Q: The target is a bacterial thioredoxin-dependent peroxiredoxin: MNVNDKAPDFTLQDENGKELSLKDLRGKTVVLYFYPRADTPGCTIEACEFRDTYKKIQKTGVVLLGISPDTPKAQKRFADKFSLPFTLLADAEKKVAEAFGVMKEKNMYGKKVIGVARTTFVIGPDGRLQHIFEKVKPEGHAEEVLAYLKESAKGAA

The starting nanobody, numbered sequentially along its chain, is: EVQLVESGGGVVQPGGSLRLSCAASGFGVGDFPMYWYRQAAGIERELIATITANGITYYVDSVKGRFTISRDNSENTMYLQMNSLRAEDTGLYYCARPTESGTDDVYWGQGTLVTVSS

Predicted starting complex, target first:
């Protein structure tokens, strides 16, 4: 996936079992962040930092969505455990991760496996990719995204 | 060789306090994020507290305000101070660190048992 590509459309259930389609978010900028698995240490750091930055991110006018191969119930438990105020999408079959090209080889206990790479997409109001954060590290990422959104708002004027 | 050894578990009455220790070797406790998990009987281990490499802490809501994660780099040890203990805090407590920076796989300690009962 490259900047200016049309983001793949999808319909997924959120943590409450309610459907959300990407096409229904036209007119809004979407931050879609992929994480490998709910309730793991790295994913928790990332989600908690997004939670703690959330009001500032909301002031930029964007919709923040987390996405992983977890079920809606697992996403709900994760959100409840850490009081996450944003939507978590359940990509249980990994089809959206495949479509966005975030299924990559990773090292797990000395073995190479295929899994969801921690990646964040900024999708513009027209449904096209504006920016991609690859090889994301959980610590500091929410501030990295906020800084990008603030700088982009200056350029949009 | 990475090793994590928990200690400080025991039997305590409700409302009591315990301090758990996680002695680390093969790495510095300040070099990685570090974690405390707990496991009640018949339930999967759950992450309850995190301290990042930069010293920022996160907790599940069920322990927030009662438990404090910290570390002492000079002793190469991480701690969990547990106050206002409840029966539901009973379980095995594990410290952990990621196997590599940015991964979700962890090295585990052997665990220390905490029993909260009257």
């Amino acid at each position: 996936m490259n900047v200016n590509d049309k983001a793949p459309d999808f319909t997924l259930q959120d943590e409450n079992g309610k459907e959300l389609s990407l096409k229904d978010l036209r007119g809004k900028t979407v931050v879609l962040y992929f994480y490998p698995r709910a309730d793991t240490p790295g994913c928790t750091i990332e989600a908690c930092e997004f939670r703690d930055t959330y009001k500032k991110i909301q002031k930029t006018g964007v919709v923040l969505l987390g996405i992983s191969p977890d079920t809606p119930k697992a996403q709900k438990r994760f959100a409840d455990k850490f009081s996450l105020p944003f939507t978590l999408l359940a990509d249980a079959e990994k089809k959206v991760a495949e479509a966005f090209g975030v299924m990559k080889e990773k090292n797990m206990y000395g073995k190479k496996v295929i899994g969801v790479a921690r990646t964040t997409f900024v999708i513009g109001p027209d449904g096209r990719l504006q920016h991609i954060f690859e090889k994301v590290k959980p610590e500091g990422h929410a501030e990295e995204v906020l800084a990008y959104l603030k700088e982009s708002a200056k350029g949009a004027a | 060789e990475v090793q994590l050894v928990e200690s400080g578990g025991g039997v305590v009455q409700p409302g009591g306090s315990l301090r758990l220790s996680c002695a680390a070797s093969g790495f510095g406790v300040g070099d990685f994020p570090m974690y405390w998990y707990r496991q009640a009987a018949g339930i999967e281990r759950e992450l309850i507290a995190t301290i990042t490499a930069n010293g920022i802490t996160y907790y599940v809501d069920s322990v927030k305000g009662r438990f404090t994660i910290s570390r002492d780099n000079s002793e190469n040890t991480m701690y969990l101070q547990m106050n206002s203990l409840r029966a539901e805090d009973t379980g095995l407590y594990y410290c952990a660190r990621p196997t590599e920076s940015g991964t979700d796989d962890v090295y585990w300690g052997q665990g220390t048992l905490v029993t909260v009962s009257s």

A: All structures and binding outcomes here are computed predictions, with nothing measured in an assay.

Q: Is Y58A with D104S harmful or helpful to the complex with the target?

A: Harmful, by prediction. The edits remove an aromatic ring from the binder's CDR2 and a negative charge from its CDR3. Neither design settles into a reliable pose, so contacts cannot explain the loss. The start remains the parent, meaning the best design so far, on which each variant is built.

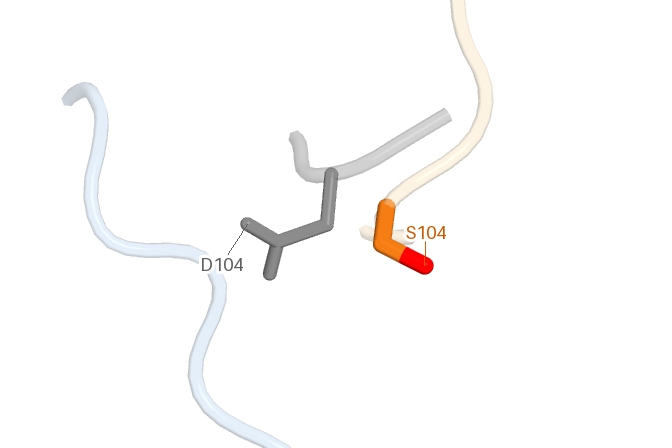
D104S is shown with the old binder laid onto the new pose, the old side chain gray and the new one orange, with no target residue (otherwise blue) near enough to draw. In every panel, a dashed line is a polar contact in that particular model; some don't hold up in repeat predictions, and the text doesn't count them.

Q: In which direction does V106W push binding?

A: Downward, in the prediction. A small branched side chain in CDR3 becomes a bulky double ring, but without a dependable placement on the target, the cause is unclear. The parent keeps V106.

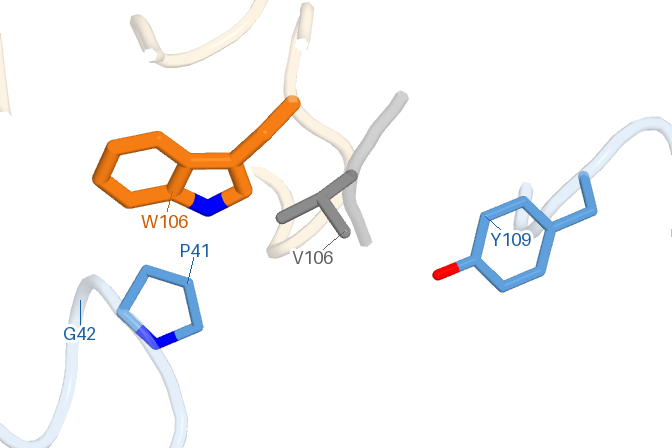
V106W is shown with target residues P41, G42 and Y109.

Q: How's binding affected by T52N with A53H?

A: Negatively, as modelled. These CDR2 neighbours become an amide and an imidazole ring. The binder's position is still uncertain, so no particular contact can be blamed, and both edits are dropped.

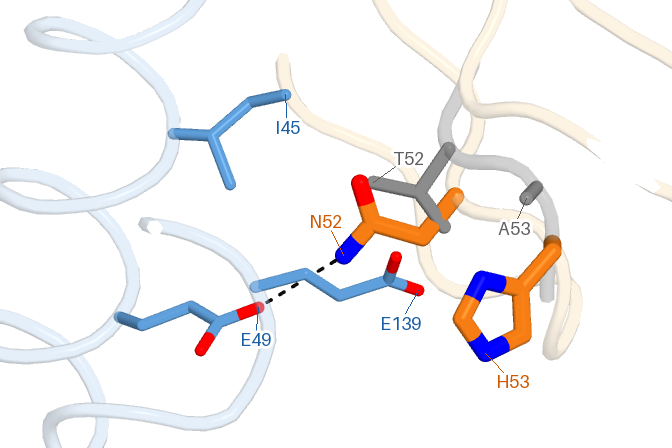
T52N and A53H appear with target residues I45, E49 and E139.

Q: True or false: N54R with T103P would cost the binder some of its binding.

A: False; predicted binding rises greatly, and a well-defined pose appears. In CDR2, R54 forms salt bridges with target E49 and E139, and its backbone hydrogen bonds to E139. In CDR3, P103 rests against target G42 and P138 and shares a backbone hydrogen bond with G42. Arginine plausibly suits the acidic patch, while proline may stiffen the loop, but the credit cannot be divided. This variant becomes the parent.

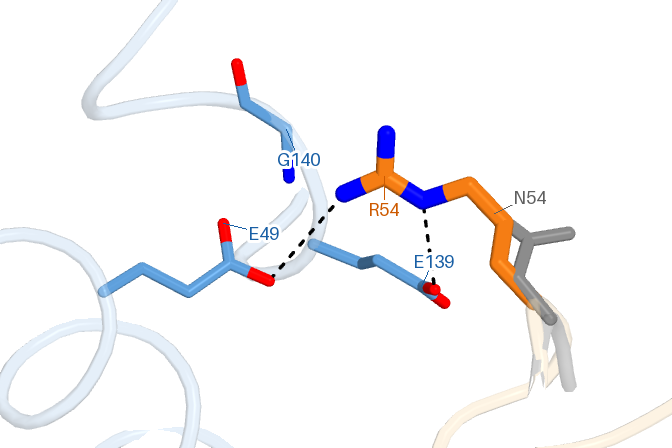
N54R is shown with target residues E49, E139 and G140.

Q: Does Y35L make this nanobody a weaker binder?

A: Yes, it is predicted to be weaker. Both side chains at this CDR1 position touch target P41. Elsewhere, binder P33 gains contact with target I45, while binder E46 loses contact with target K81. Tyrosine's flat ring may fit against the proline better than leucine does, though the contacts alone don't settle that. The parent keeps Y35.

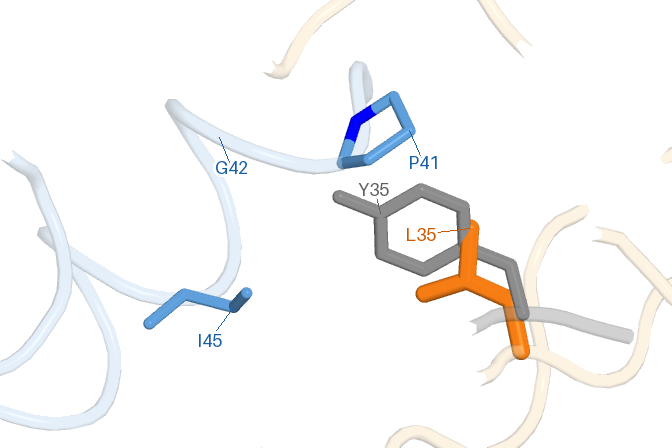
Y35L appears with target residues P41, G42 and I45.

Q: Would a variant with Y58R and S101G be preferred over the parent for engaging the target?

A: No, the parent is expected to bind far better. Its Y58 lies against target C48 and E49, and its S101, in CDR3, hydrogen bonds to the backbone of target N107. The variant has no reliable pose. Losing the ring could be responsible, as could trading a hydrogen bond for glycine's flexibility.

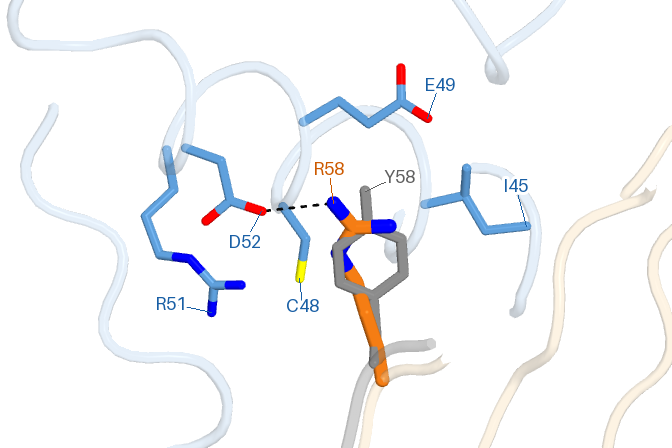
Y58R is shown with target residues I45, C48, E49, R51 and D52.

Q: Is Y58A with S101P harmful or helpful to the complex?

A: Very harmful, by prediction, and the binder can no longer be placed with confidence. Alanine lacks the ring that meets target C48 and E49, and proline lacks the hydroxyl that bonds to target N107. Either loss might matter, and neither edit is kept.

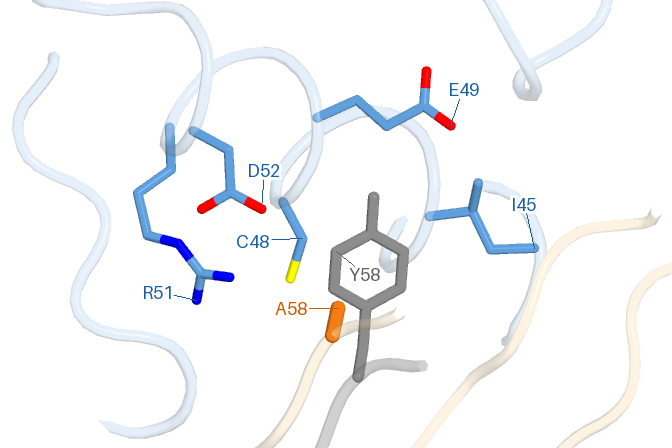
Y58A appears with target residues I45, C48, E49, R51 and D52.

Q: In which direction do Y35W and S101V push binding?

A: Sharply downward, as computed, leaving the pose unresolved. Tryptophan may be too large where the binder's tyrosine meets target P41, and valine cannot make serine's side-chain hydrogen bond to target N107. The two effects cannot be separated, and the parent stands.

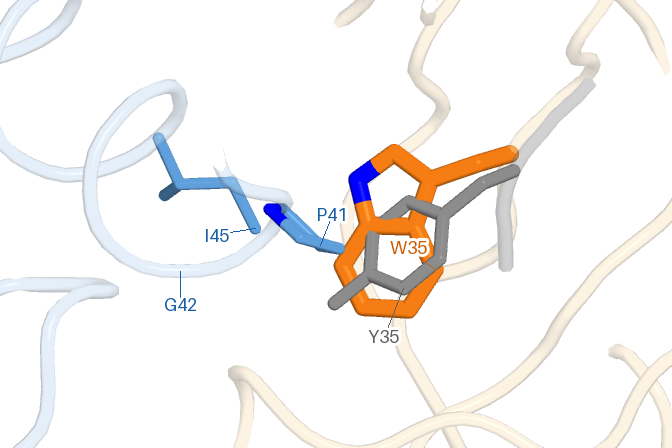
Y35W is shown with target residues P41, G42 and I45.

Q: How's binding affected by D104Y?

A: Very negatively, in the prediction. The parent's D104 hydrogen bonds to target T40 and to the backbone of G42 and C43, and forms a salt bridge with target R118. A compact carboxylate suits this cluster of hydrogen bond donors and positive charge. Large, neutral tyrosine probably cannot stand in for it, and this edit alone leaves no dependable pose. D104 stays.

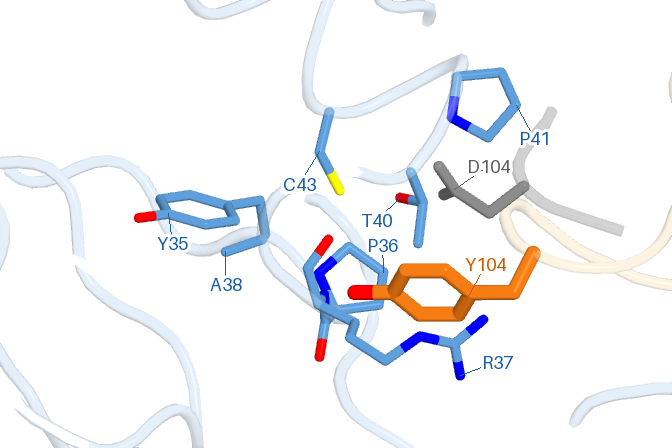
D104Y is shown with the variant laid onto the parent's pose, among target residues including P36, T40, P41 and C43.

Q: True or false: S101D would cost the binder some of its binding.

A: False; it gains predicted binding. Serine hydrogen bonds to the backbone of target N107, whereas aspartate leans on N107 and bonds to the backbone of target Y109 and G110. The backbone of binder V106 also gains a hydrogen bond to Y109. The carboxylate seems well matched to the backbone NH groups of this target loop, and D101 joins the parent.

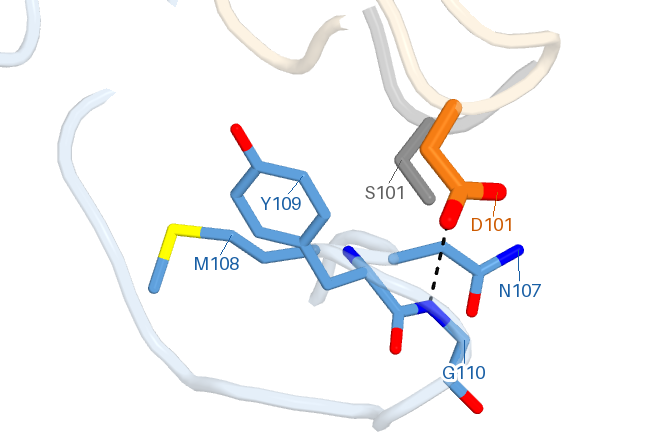
S101D appears with target residues N107, M108, Y109 and G110.

Q: Does I56R make the nanobody a weaker binder?

A: No, a stronger one, as modelled. I56 in CDR2 makes no lasting contact, while arginine reaches target E49 and E143 through salt bridges. Target E139 loses its salt bridge with binder R54 and its hydrogen bond with the backbone of binder A53, but another positive charge at this acidic patch apparently outweighs that. R56 is carried forward.

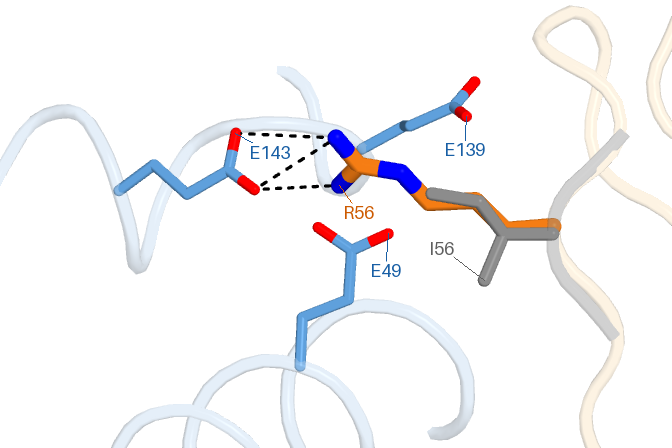
I56R is shown with target residues E49, E139 and E143.

Q: Would a variant with R54N and D104H be preferred over the parent?

A: No, the prediction favors the parent by a wide margin, and the variant has no settled pose. Asparagine removes the positive charge beside target E139, and histidine replaces the carboxylate held by target T40, G42, C43 and R118. The D104Y result suggests that the second edit could be enough, but this pair doesn't isolate it.

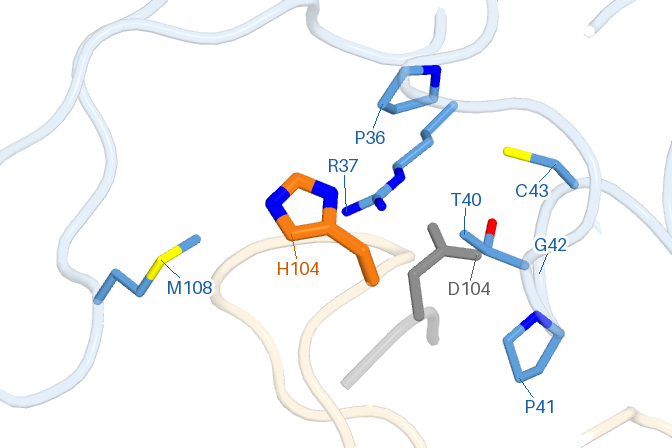
D104H appears among target residues including T40, P41, G42, C43 and M108.

Q: Is D101Q with D105L harmful or helpful to the complex?

A: Neither; the pair is predicted to be roughly neutral. Q101 keeps the contact with target N107 and the bond to the Y109 backbone, and now also rests on Y109, but loses the bond to G110. L105, also in CDR3, touches target M108 and Y109 as aspartate does, without its hydrogen bond. Binder R54 gains salt bridges with target E139 and E143, which may offset the losses. The parent is unchanged.

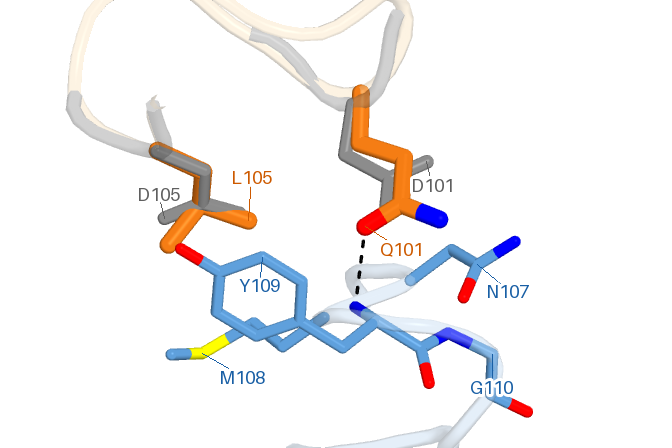
D101Q and D105L are shown with target residues N107, M108, Y109 and G110.

Q: In which direction does Y58F push binding?

A: Nowhere; computed binding stays about level. Removing the hydroxyl costs a hydrogen bond to target E49, but the ring still meets C48 and E49 and now touches target I45, as do binder P33 and Y35. Binder A53 regains its backbone bond to target E139, and binder K64 no longer sits near the like charge of target R51. The hydroxyl looks dispensable, but with no clear gain the parent stands.

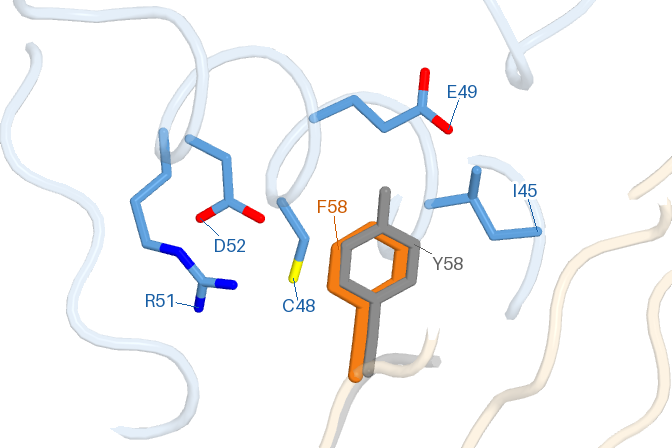
Y58F appears with target residues I45, C48, E49, R51 and D52.

Q: How's binding affected by Y58W with T99M?

A: Very negatively, by prediction, with no trustworthy pose left. Tryptophan may be too bulky for tyrosine's place against target C48 and E49. T99 in CDR3 has no consistent target contact, but methionine there could alter the loop's shape. The cause stays open, and both edits are dropped.

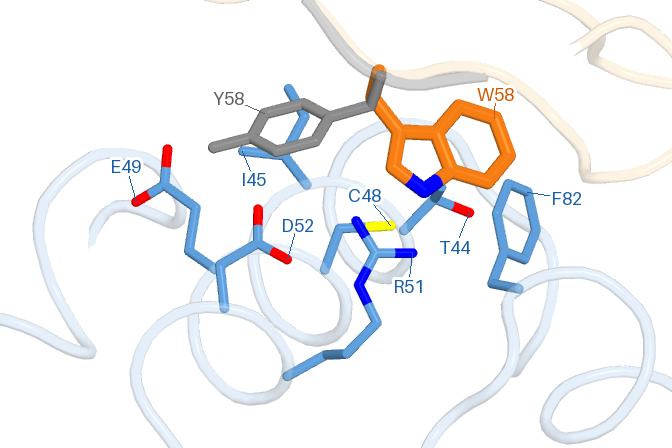
Y58W is shown with the variant laid onto the parent's pose, near target residues including T44, I45, C48, E49 and F82.

Q: True or false: R54Y with D104E would cost the binder some of its binding.

A: True, a great deal of predicted binding is lost. Yet Y54 keeps arginine's contacts with target E139, and E104 still engages target T40, G42, C43 and R118. Binder E46 even gains a salt bridge with target K81. What disappears is the hydrogen bonding from binder D101 to target G110 and from binder P103 to target G42. The longer glutamate may displace CDR3, or the lost positive charge may matter, but the contacts don't fully explain so large a drop. The parent stays.

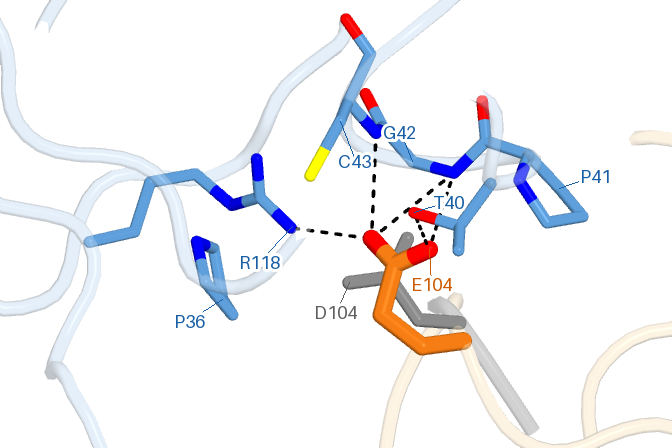
D104E appears with target residues P36, T40, P41, G42, C43 and R118.

Q: Does A53T with Y58F make the nanobody a weaker binder?

A: No, it is predicted to be stronger. A53 only grazes target E139, whereas T53 hydrogen bonds to it through both backbone and side chain. F58 again gives up the bond to target E49 and joins binder P33 and Y35 against target I45. Binder L47 loses contact with target P41, and binder R56 loses its bridge to target E143. Since Y58F alone is neutral, the gain likely comes from threonine and its hydroxyl, at least alongside F58. Both edits are kept.

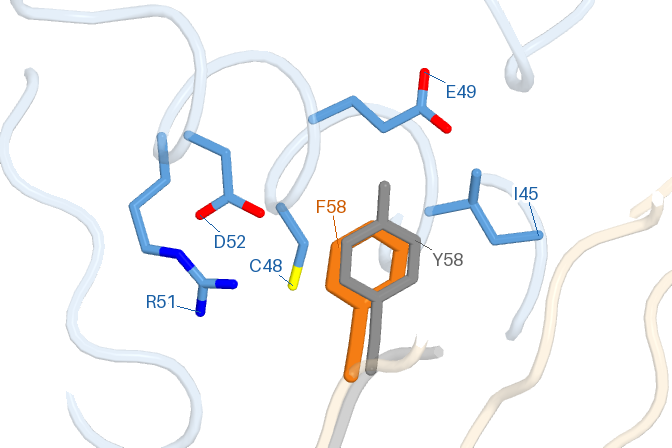
Y58F is shown with target residues I45, C48, E49, R51 and D52.

Q: Which design comes out best overall?

A: The one carrying A53T, N54R, I56R, Y58F, S101D and T103P, which is predicted to bind far better than the start, with a confidently modelled interface. Its sequence is: EVQLVESGGGVVQPGGSLRLSCAASGFGVGDFPMYWYRQAAGIERELIATITTRGRTFYVDSVKGRFTISRDNSENTMYLQMNSLRAEDTGLYYCARPTEDGPDDVYWGQGTLVTVSS

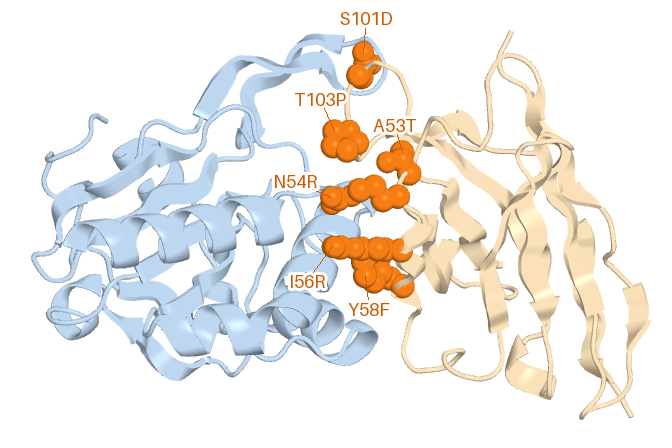
The whole final complex is shown with the target pale blue, the binder pale orange and the side chains that differ from the start as orange spheres.

Q: What does this target want from a binder?

A: In CDR3, the predictions favor a short acidic side chain, D104, among target T40, G42, C43 and R118, with P103 beside it against target G42 and P138. They also favor a hydrogen bond acceptor such as D101 facing the backbone of target Y109 and G110, although glutamine there is tolerated together with leucine at binder position 105.

In CDR2, they favor positive charge and hydroxyls facing the target's glutamates: R56 for E49, and T52, T53 and R54 for E139. A single aromatic ring, phenylalanine or tyrosine, suits binder position 58 against the target helix bearing I45, C48 and E49. In CDR1, Y35 covers target P41 and I45. Framework residues E46, V60 and D61 add contacts around target K81 to S83, though no variant tests them.

The predictions argue against tyrosine at binder position 104 and leucine at 35. Every other replacement tried at 104, even glutamate, also fares poorly, as do alanine, arginine or tryptophan at 58 and the removal of R54, though that evidence comes only from paired edits.